# Fitting an antibody to the helices of OsmC

How does a binder grip a surface where oily and charged side chains lie side by side? It has to cover the first kind without stripping water from the second, unless it offers a polar partner in exchange. That is the problem at this largely helical site on osmotically inducible protein OsmC, from the Bacteroidota/Chlorobiota group. All structures and binding effects here are inferred by computation rather than observed.

The target: MGNGEAFSPTDLFATSLGICGITTIAIKMKDMDINFDNTAVRVEKHMTTDLPRKVAKVIVEYTFAQRINELYRDTIRKIAESCPVALSISPEVEKVYIYNFPDQLPLRFDFEIISPLSASTFI

The starting antibody Fv: VH: QVQLVQSGAEVKKPGSSVKVSCKASGGTSDPYQISWVRQAPGQGLEWMGGINHGVDKANYAQKFQGRVTITADESTSTAYMELSSLRSEDTAVYYCARQSLIFGPDGTLRPGGSVIWGQGTTVTVSS VL: QSALTQPASVSASPGQSITISCTGTSSDIGGYDRVSWYQQHPGKAPKLLIFDVNKRPSGVSHRFSGSKSGNTASLTISGLQAEDEADYYCASYLGRGRWVFGTGTKVTVL

Here is the predicted structure of the unmutated complex.
């Protein structure tokens, strides 16, 4: 997406981790009147540099569209990091989560995937 | 040990508005909801509305939609309930209640078994 | 949302058991397993006795128990004591931070 590059199966793997986390947050916190729509999700996929070739690390960055009180932030992190995809992938894949909780309503961001082994990878 | 302290009693004329405050003493690390519940003399408890801590949107009972505004100021740990267009039927004791939130059996975050009530604020509406 | 229906009053002698009903619809009691019961003595704020149909908060006597069948929840007070003379209210969680209370039941200990 973006540069006209093909979307690879390992891009889908990394994307699934990012989407699973925010989807699980929205489901488990549906009674809280916190709107998780428009949460920006940025995923960065890192492949191994030696054989065998596989996903070595996925970085998932969430930027929330609304201010979220500190009381809910630990719960949000725990939900995302224990989502079904996170629990299902090999423990050899390093998962790194970054959470940006704004002090005021941020500008809207589009979804993005970045792979360090290529100039850019977009959905 | 959290306590909820409400503002003092008020006497109001029909057509006016009242704003009741509810201040928490002490902090908490747990999520919670503030509810406003009223009780007319000799009558039952009536839920008016509530607001989850850290969420700007309040929820209201249909009966009060359009007349009640519930807000919270996190910097002062104070919640507010404002009721407009007062009538004699609005004469009541107004309570705030703080309820902890927990994960329910379905994995959703929901009200739990820890509830703390304010002392109540008597509002009298008379001509 | 209409109030949940409770009997106006119930009375019994010390040591007896009583049951207070709380009837709603499929939109409240019947649709959720989130019913609470409150005790209120005259001039005082309510006290939570039961949450989630049948759970007791810490410090609430085991003489209080709750149950639900269909659109009706029940509070049972066993071993009735003079201090149990109070008003009792059910409340149903409707989701998204919303509640509805019952009409209330006055318990008299004879």
């Amino acid at each position: 997406m973006g540069n006209g590059e093909a979307f690879s199966p390992t891009d889908l793997f990394a994307t699934s981790l990012g989407i699973c986390g925010i989807t699980t947050i929205a489901i488990k916190m549906k009674d809280m009147d916190i709107n998780f729509d428009n949460t920006a999700v940025r995923v960065e996929k890192h492949m191994t540099t030696d054989l065998p070739r596989k996903v070595a690390k996925v970085i998932v960055e969430y930027t929330f569209a609304q201010r979220i009180n500190e009381l809910y932030r630990d719960t949000i992190r725990k939900i995302a990091e224990s989502c079904p995809v996170a629990l299902s992938i090999s423990p050899e894949v390093e998962k790194v989560y970054i959470y940006n909780f704004p002090d005021q309503l941020p500008l809207r961001f589009d979804f993005e995937i970045i792979s360090p082994l290529s100039a850019s990878t977009f959905i | 040990q959290v306590q909820l302290v409400q503002s003092g009693a008020e006497v109001k004329k029909p057509g006016s508005s009242v704003k009741v405050s509810c201040k928490a003493s002490g902090g908490t690390s747990d999520p919670y909801q503030i509810s406003w519940v009223r009780q007319a003399p000799g009558q039952g408890l009536e839920w008016m509305g509530g607001i989850n801590h850290g969420v700007d949107k309040a929820n209201y009972a249909q009966k009060f939609q359009g007349r009640v505004t519930i807000t919270a100021d996190e910097s002062t740990s104070t919640a507010y309930m404002e009721l407009s267009s007062l009538r004699s039927e609005d004469t009541a004791v107004y309570y705030c209640a703080r309820q902890s939130l927990i994960f329910g059996p379905d994995g959703t975050l929901r009200p739990g078994g820890s509830v703390i009530w304010g002392q109540g604020t008597t509002v009298t509406v008379s001509s | 949302q209409s109030a949940l229906t409770q009997p106006a009053s119930v009375s019994a002698s010390p040591g007896q058991s009583i049951t207070i009903s709380c009837t709603g619809t499929s939109s409240d009691i019947g649709g959720y397993d989130r019913v609470s019961w409150y005790q209120q003595h005259p001039g005082k704020a309510p006290k939570l006795l039961i949450f989630d149909v049948n759970k007791r908060p810490s410090g609430v006597s085991h003489r209080f128990s709750g149950s639900k069948s269909g659109n009706t929840a029940s509070l049972t007070i066993s071993g009735l004591q003079a201090e149990d003379e109070a008003d009792y209210y059910c409340a149903s969680y409707l989701g998204r931070g919303r509640w509805v209370f019952g009409t209330g039941t006055k318990v008299t200990v004879l």

One stretch of the site runs from I27 to I34, and another from N69 to S82. Target residues carry no prefix, while H: and L: mark the antibody's heavy and light chains, each numbered sequentially. Every trial makes swaps in the template, meaning the best design so far.

## 1. H:N52V + L:R34M + L:R96F

H:N52 rests against M32, L:R96 forms a salt bridge with D33, and L:R34 has no lasting hold on the target. Where does this variant land relative to the starting design?

Far below it in predicted binding, so the template stands. No reliable pose emerges. Losing the salt bridge may matter, but the three swaps cannot be judged separately.

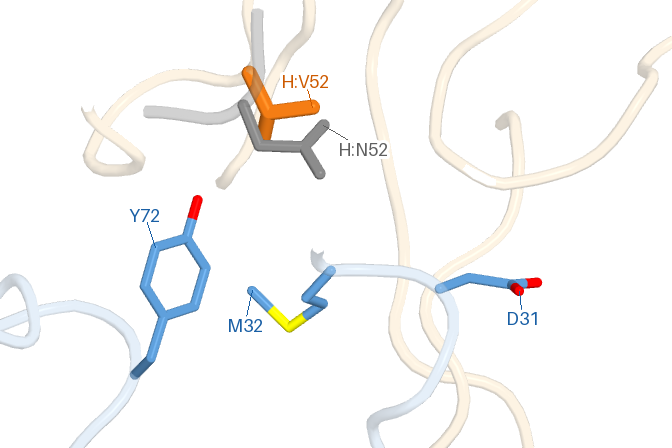
H:N52V is shown near D31, M32 and Y72, with the old side chain gray, the new one orange and target residues blue. These views use one predicted model apiece and draw its polar contacts as dashes; the text counts only contacts that most of the models share.

## 2. H:H53W + L:R96Y

H:H53 lies against L71 and makes a backbone hydrogen bond to Y72, while L:R96 pairs with D33. What do these swaps do for binding?

They are predicted to improve it, and both enter the template. H:W53 keeps the histidine's contacts, perhaps covering L71 better with its larger ring. L:Y96 settles against D31, and H:F103 gains contact with K28. H:K57 now forms the salt bridge with D33, which may be why the arginine can be spared.

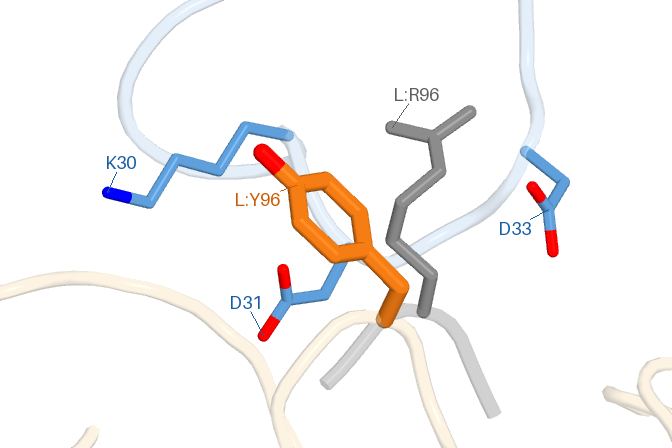
L:R96Y is shown with K30, D31 and D33.

## 3. H:F103L + H:T108R + L:G95P

H:F103 touches K28, T75 and I79, H:T108 meets K28 and K30, and L:G95 grazes D31. Could this trio boost affinity?

Yes, the predicted gain is large, and all three are carried forward. H:L103 lies against K78 and I79. H:R108 hydrogen-bonds to the backbone of I27 and leans on K28 despite their like charges. L:P95 still only grazes D31.

Nearby, H:L109 gives up its backbone hydrogen bond with K28 and gains contact with Y72 and T75, while H:D106 makes a backbone hydrogen bond to K28. The third heavy-chain binding loop seems to sit better, though no single swap can claim the credit.

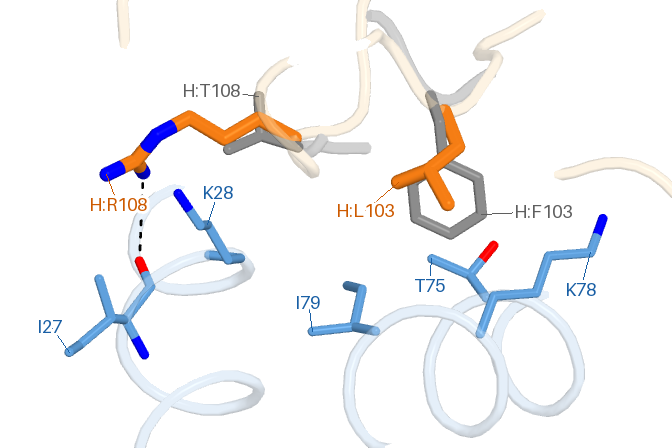
H:F103L + H:T108R are shown with I27, K28, T75, K78 and I79, the old binder overlaid on the new pose.

## 4. H:L109N

H:L109 nestles among M32, Y72 and T75. Is an asparagine here worth pursuing?

No, it is expected to bind far worse, and leucine stays. H:N109 sits against D31 instead, making a backbone hydrogen bond, and H:L103 leaves K78 and I79 for M32. New hydrogen bonds form elsewhere too, but apparently cannot repay the loss of a well-fitted hydrophobic anchor.

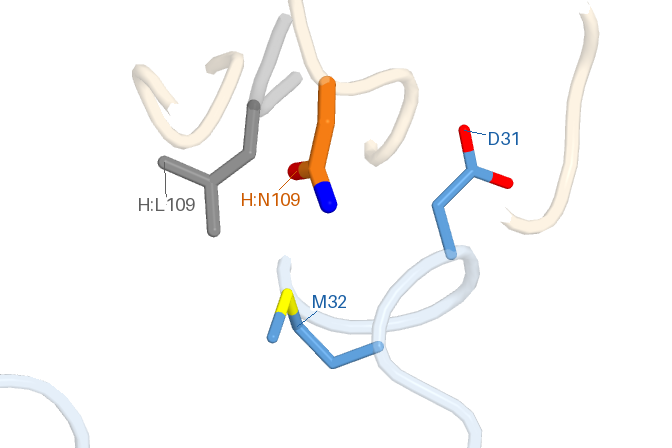
H:L109N is shown with D31 and M32, the old binder overlaid on the new pose.

## 5. H:V55G + H:G107D

H:V55 contacts D33, I34 and Y72, while H:G107 only brushes K28 and I79. How should we characterise the effect of this pair?

Unfavourable: modelled binding suffers, and neither is kept. H:G55 retains just a faint contact with D33, and H:D107 rests against K28. Removing the valine probably leaves nonpolar surface uncovered, although the aspartate may share the blame.

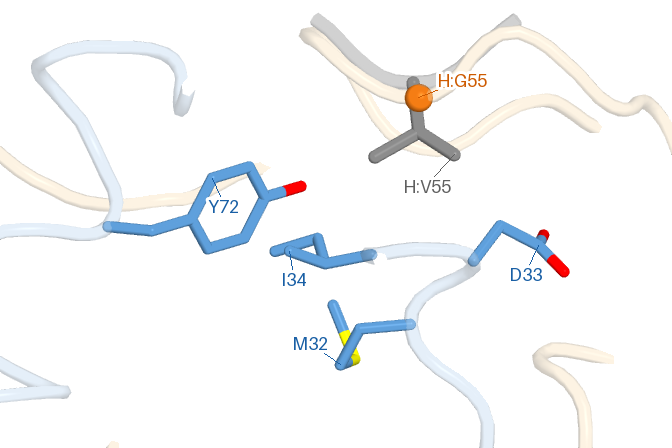
H:V55G is shown with M32, D33, I34 and Y72.

## 6. H:V55I

Isoleucine adds one carbon to the valine that meets D33, I34 and Y72. Where does this variant stand against the template?

Far below it in the prediction, so valine remains. H:I55 keeps those partners and adds M32, so the contacts alone do not explain the drop. The space may simply be too tight for anything larger than valine.

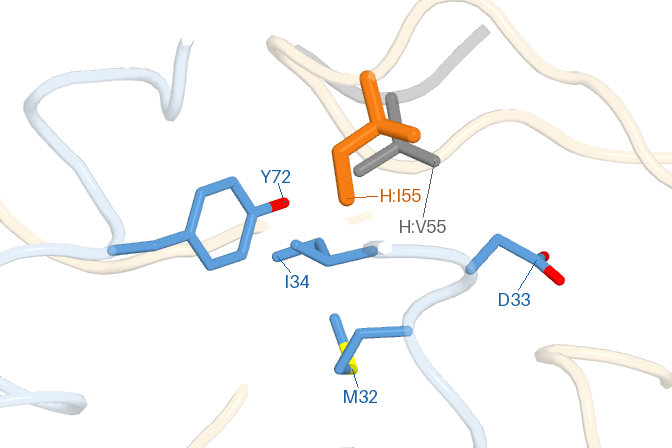
H:V55I is shown with M32, D33, I34 and Y72.

## 7. L:Y96A

L:Y96 lies against D31. What does trimming it to alanine mean for binding?

The swap is predicted to impair it, and tyrosine is retained. L:A96 makes a backbone-to-backbone hydrogen bond with D31, which seems a poor substitute for the surface the ring covers.

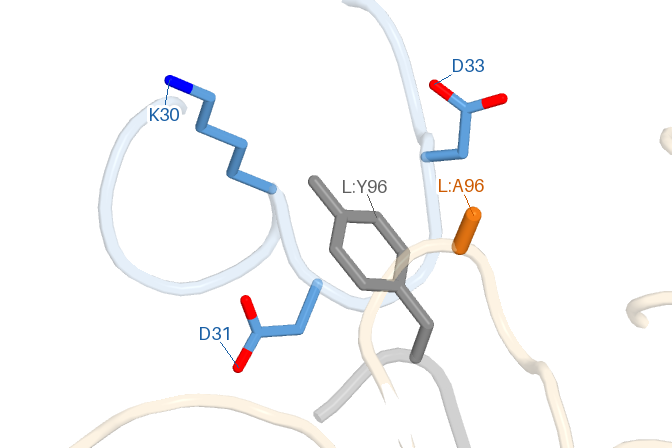
L:Y96A is shown with K30, D31 and D33.

## 8. H:P31L + L:Y96Q

H:P31 sits against Y72, and L:Y96 against D31. Could two more flexible side chains raise affinity?

No, predicted binding falls steeply, and both are discarded. The complex has no dependable pose to inspect. Losing the tyrosine is a plausible cost after trial 7, and proline may help shape its loop, but we cannot apportion the damage.

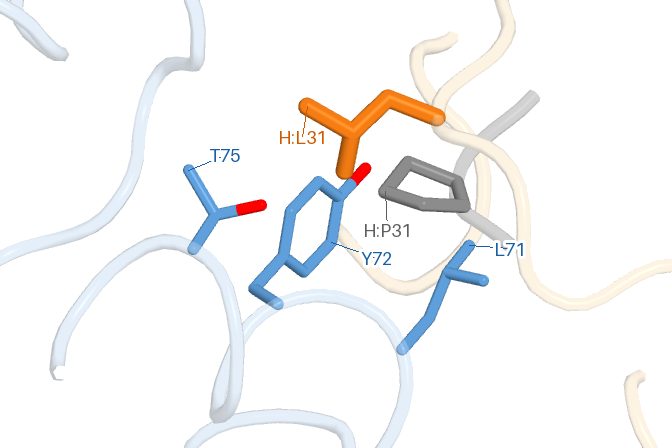
H:P31L is shown with L71, Y72 and T75.

## 9. H:L103N

H:L103 contacts K78 and I79. Is a polar residue of similar size worth pursuing?

No, computed binding is far weaker, so the template is unchanged. H:N103 loses both partners and merely skims T75. Isoleucine and the carbon stem of lysine offer a nonpolar surface, which probably gives an amide little in return for shedding its water.

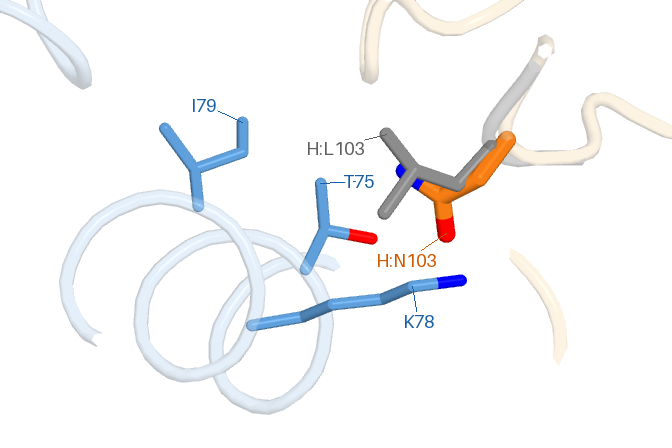
H:L103N is shown with T75, K78 and I79.

## 10. H:D30G + H:Y32E + H:K57R

H:D30 grazes L71, H:Y32 presses against it, and H:K57 forms the salt bridge with D33. How would we describe the effect of this set?

Unfavourable, with weaker predicted binding, and none is adopted. H:R57 preserves the salt bridge and H:G30 still grazes L71, but H:E32 leaves L71 and only brushes Y72. H:T28 picks up contact with L71, while H:V55 loses I34. Trading an aromatic ring for a charge beside leucine is a likely cost, though it is not tested alone.

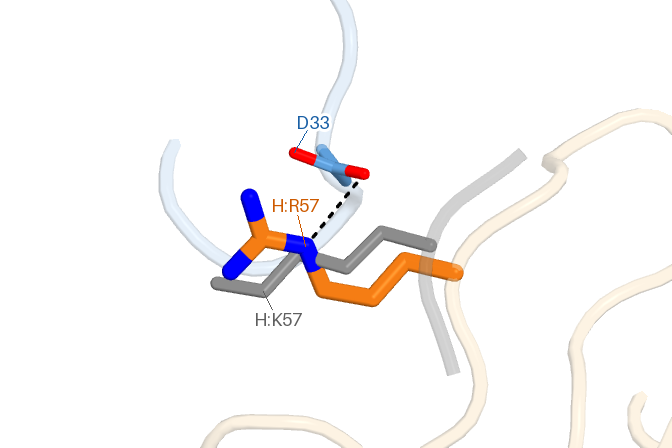
H:K57R is shown with D33.

## 11. H:N52D + H:L109F

H:N52 touches M32, as does H:L109, which also meets Y72 and T75. Where does this variant fall relative to the template?

Far below it in expected binding, and neither swap survives. No trustworthy pose is found. Aspartate brings a charge beside methionine, and phenylalanine may be too bulky for the leucine's niche; either could be responsible.

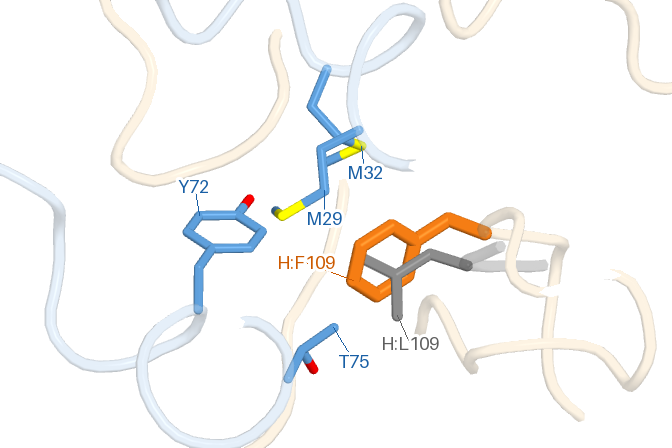
H:L109F is shown with M29, M32, Y72 and T75.

## 12. H:G107Y

H:G107 has only glancing contact with K28 and I79. What does a tyrosine here do for binding?

It improves predicted binding and joins the template. H:Y107 lies against K28 and S82 and hydrogen-bonds to S82. It appears to fill unused space with suitable chemistry: a ring for the lysine's stem and a hydroxyl for the serine. The shorter aspartate of trial 5 meets K28 without reaching S82.

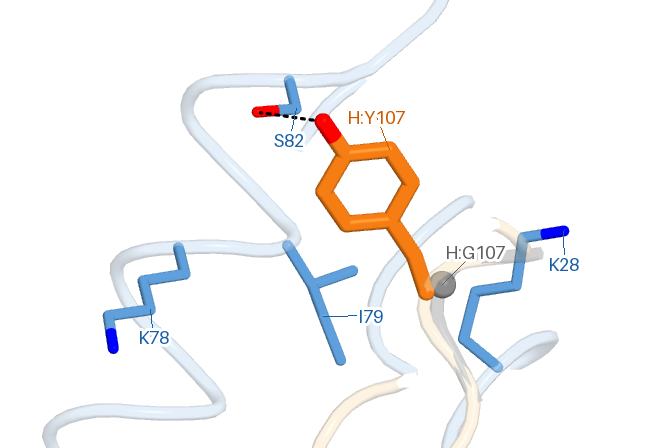
H:G107Y is shown with K28, K78, I79 and S82.

## 13. H:G54T + H:R108Q

H:G54 skims N69. H:R108 hydrogen-bonds to the I27 backbone and rests against the similarly charged K28. Could these swaps strengthen binding?

No, they are predicted to weaken it greatly, and both are dropped. There is no convincing pose to explain why. Glutamine removes the like charge but may not reach I27, and threonine may disfavour a backbone shape that glycine allows.

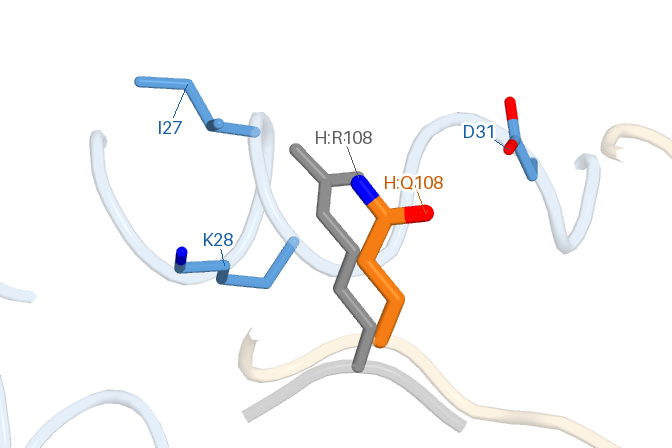
H:R108Q is shown with I27, K28 and D31, the variant overlaid on the earlier design's pose.

## 14. H:L103I

H:L103 rests on K78 and I79. Is its isomer worth pursuing?

No, it is modelled to bind far worse, and leucine stays. H:I103 meets T75 instead. H:Y107 shifts toward I79 and loses its packing against S82, H:R108 loses its hydrogen bond to I27, and H:N52 leaves M32. Branching closer to the backbone seems to unseat the loop, suggesting that shape matters here as well as hydrophobicity.

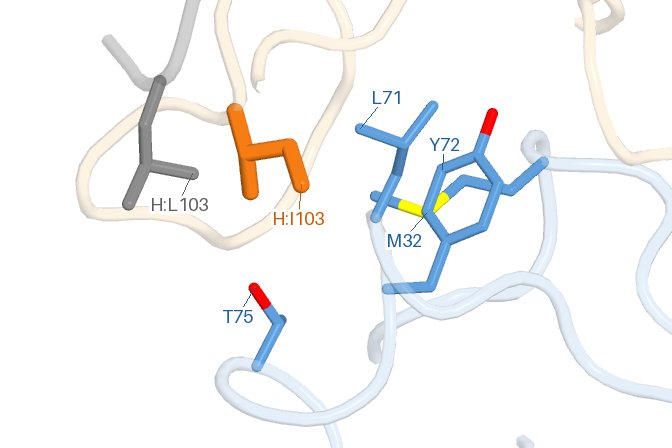
H:L103I is shown with M32, L71, Y72 and T75, the old binder overlaid on the new pose.

## What the target wants

The best design comes from trial 12 and carries H:H53W + H:F103L + H:G107Y + H:T108R + L:G95P + L:R96Y. It is predicted to bind far better than the starting antibody, with a confidently modelled interface.

Its sequence: VH: QVQLVQSGAEVKKPGSSVKVSCKASGGTSDPYQISWVRQAPGQGLEWMGGINWGVDKANYAQKFQGRVTITADESTSTAYMELSSLRSEDTAVYYCARQSLILGPDYRLRPGGSVIWGQGTTVTVSS VL: QSALTQPASVSASPGQSITISCTGTSSDIGGYDRVSWYQQHPGKAPKLLIFDVNKRPSGVSHRFSGSKSGNTASLTISGLQAEDEADYYCASYLPYGRWVFGTGTKVTVL

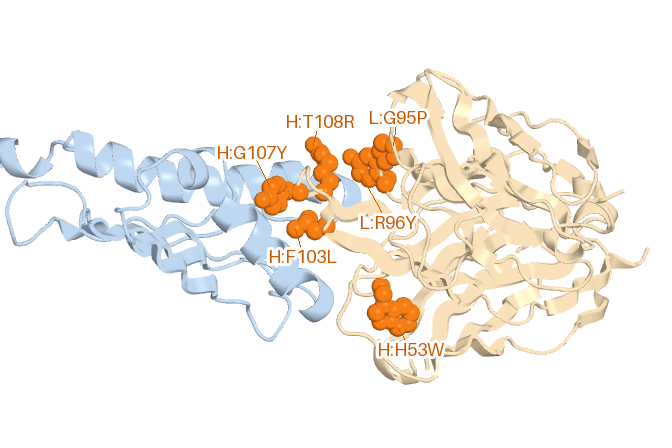
The whole final complex is shown with the target pale blue, the binder pale orange and side chains that differ from the start as orange spheres.

The predictions favour closely fitted aliphatic side chains at the core: H:L109 among M32, Y72 and T75, H:L103 on K78 and I79, and H:V55 against D33, I34 and Y72. Around them they favour aromatic rings, with H:Y107 spanning K28 and S82 and L:Y96 against D31. The best design also covers L71 with H:W53 and H:Y32, pairs H:K57 with D33 and reaches the I27 backbone with H:R108, although these residues are never varied alone.

The predictions disfavour asparagine in place of either core leucine, isoleucine at H:55 or H:103, and alanine at L:96. An extra contact or hydrogen bond is no guarantee of improvement here. The favoured way to grow is to leave the snug core intact and add a side chain where there is room and a matching partner.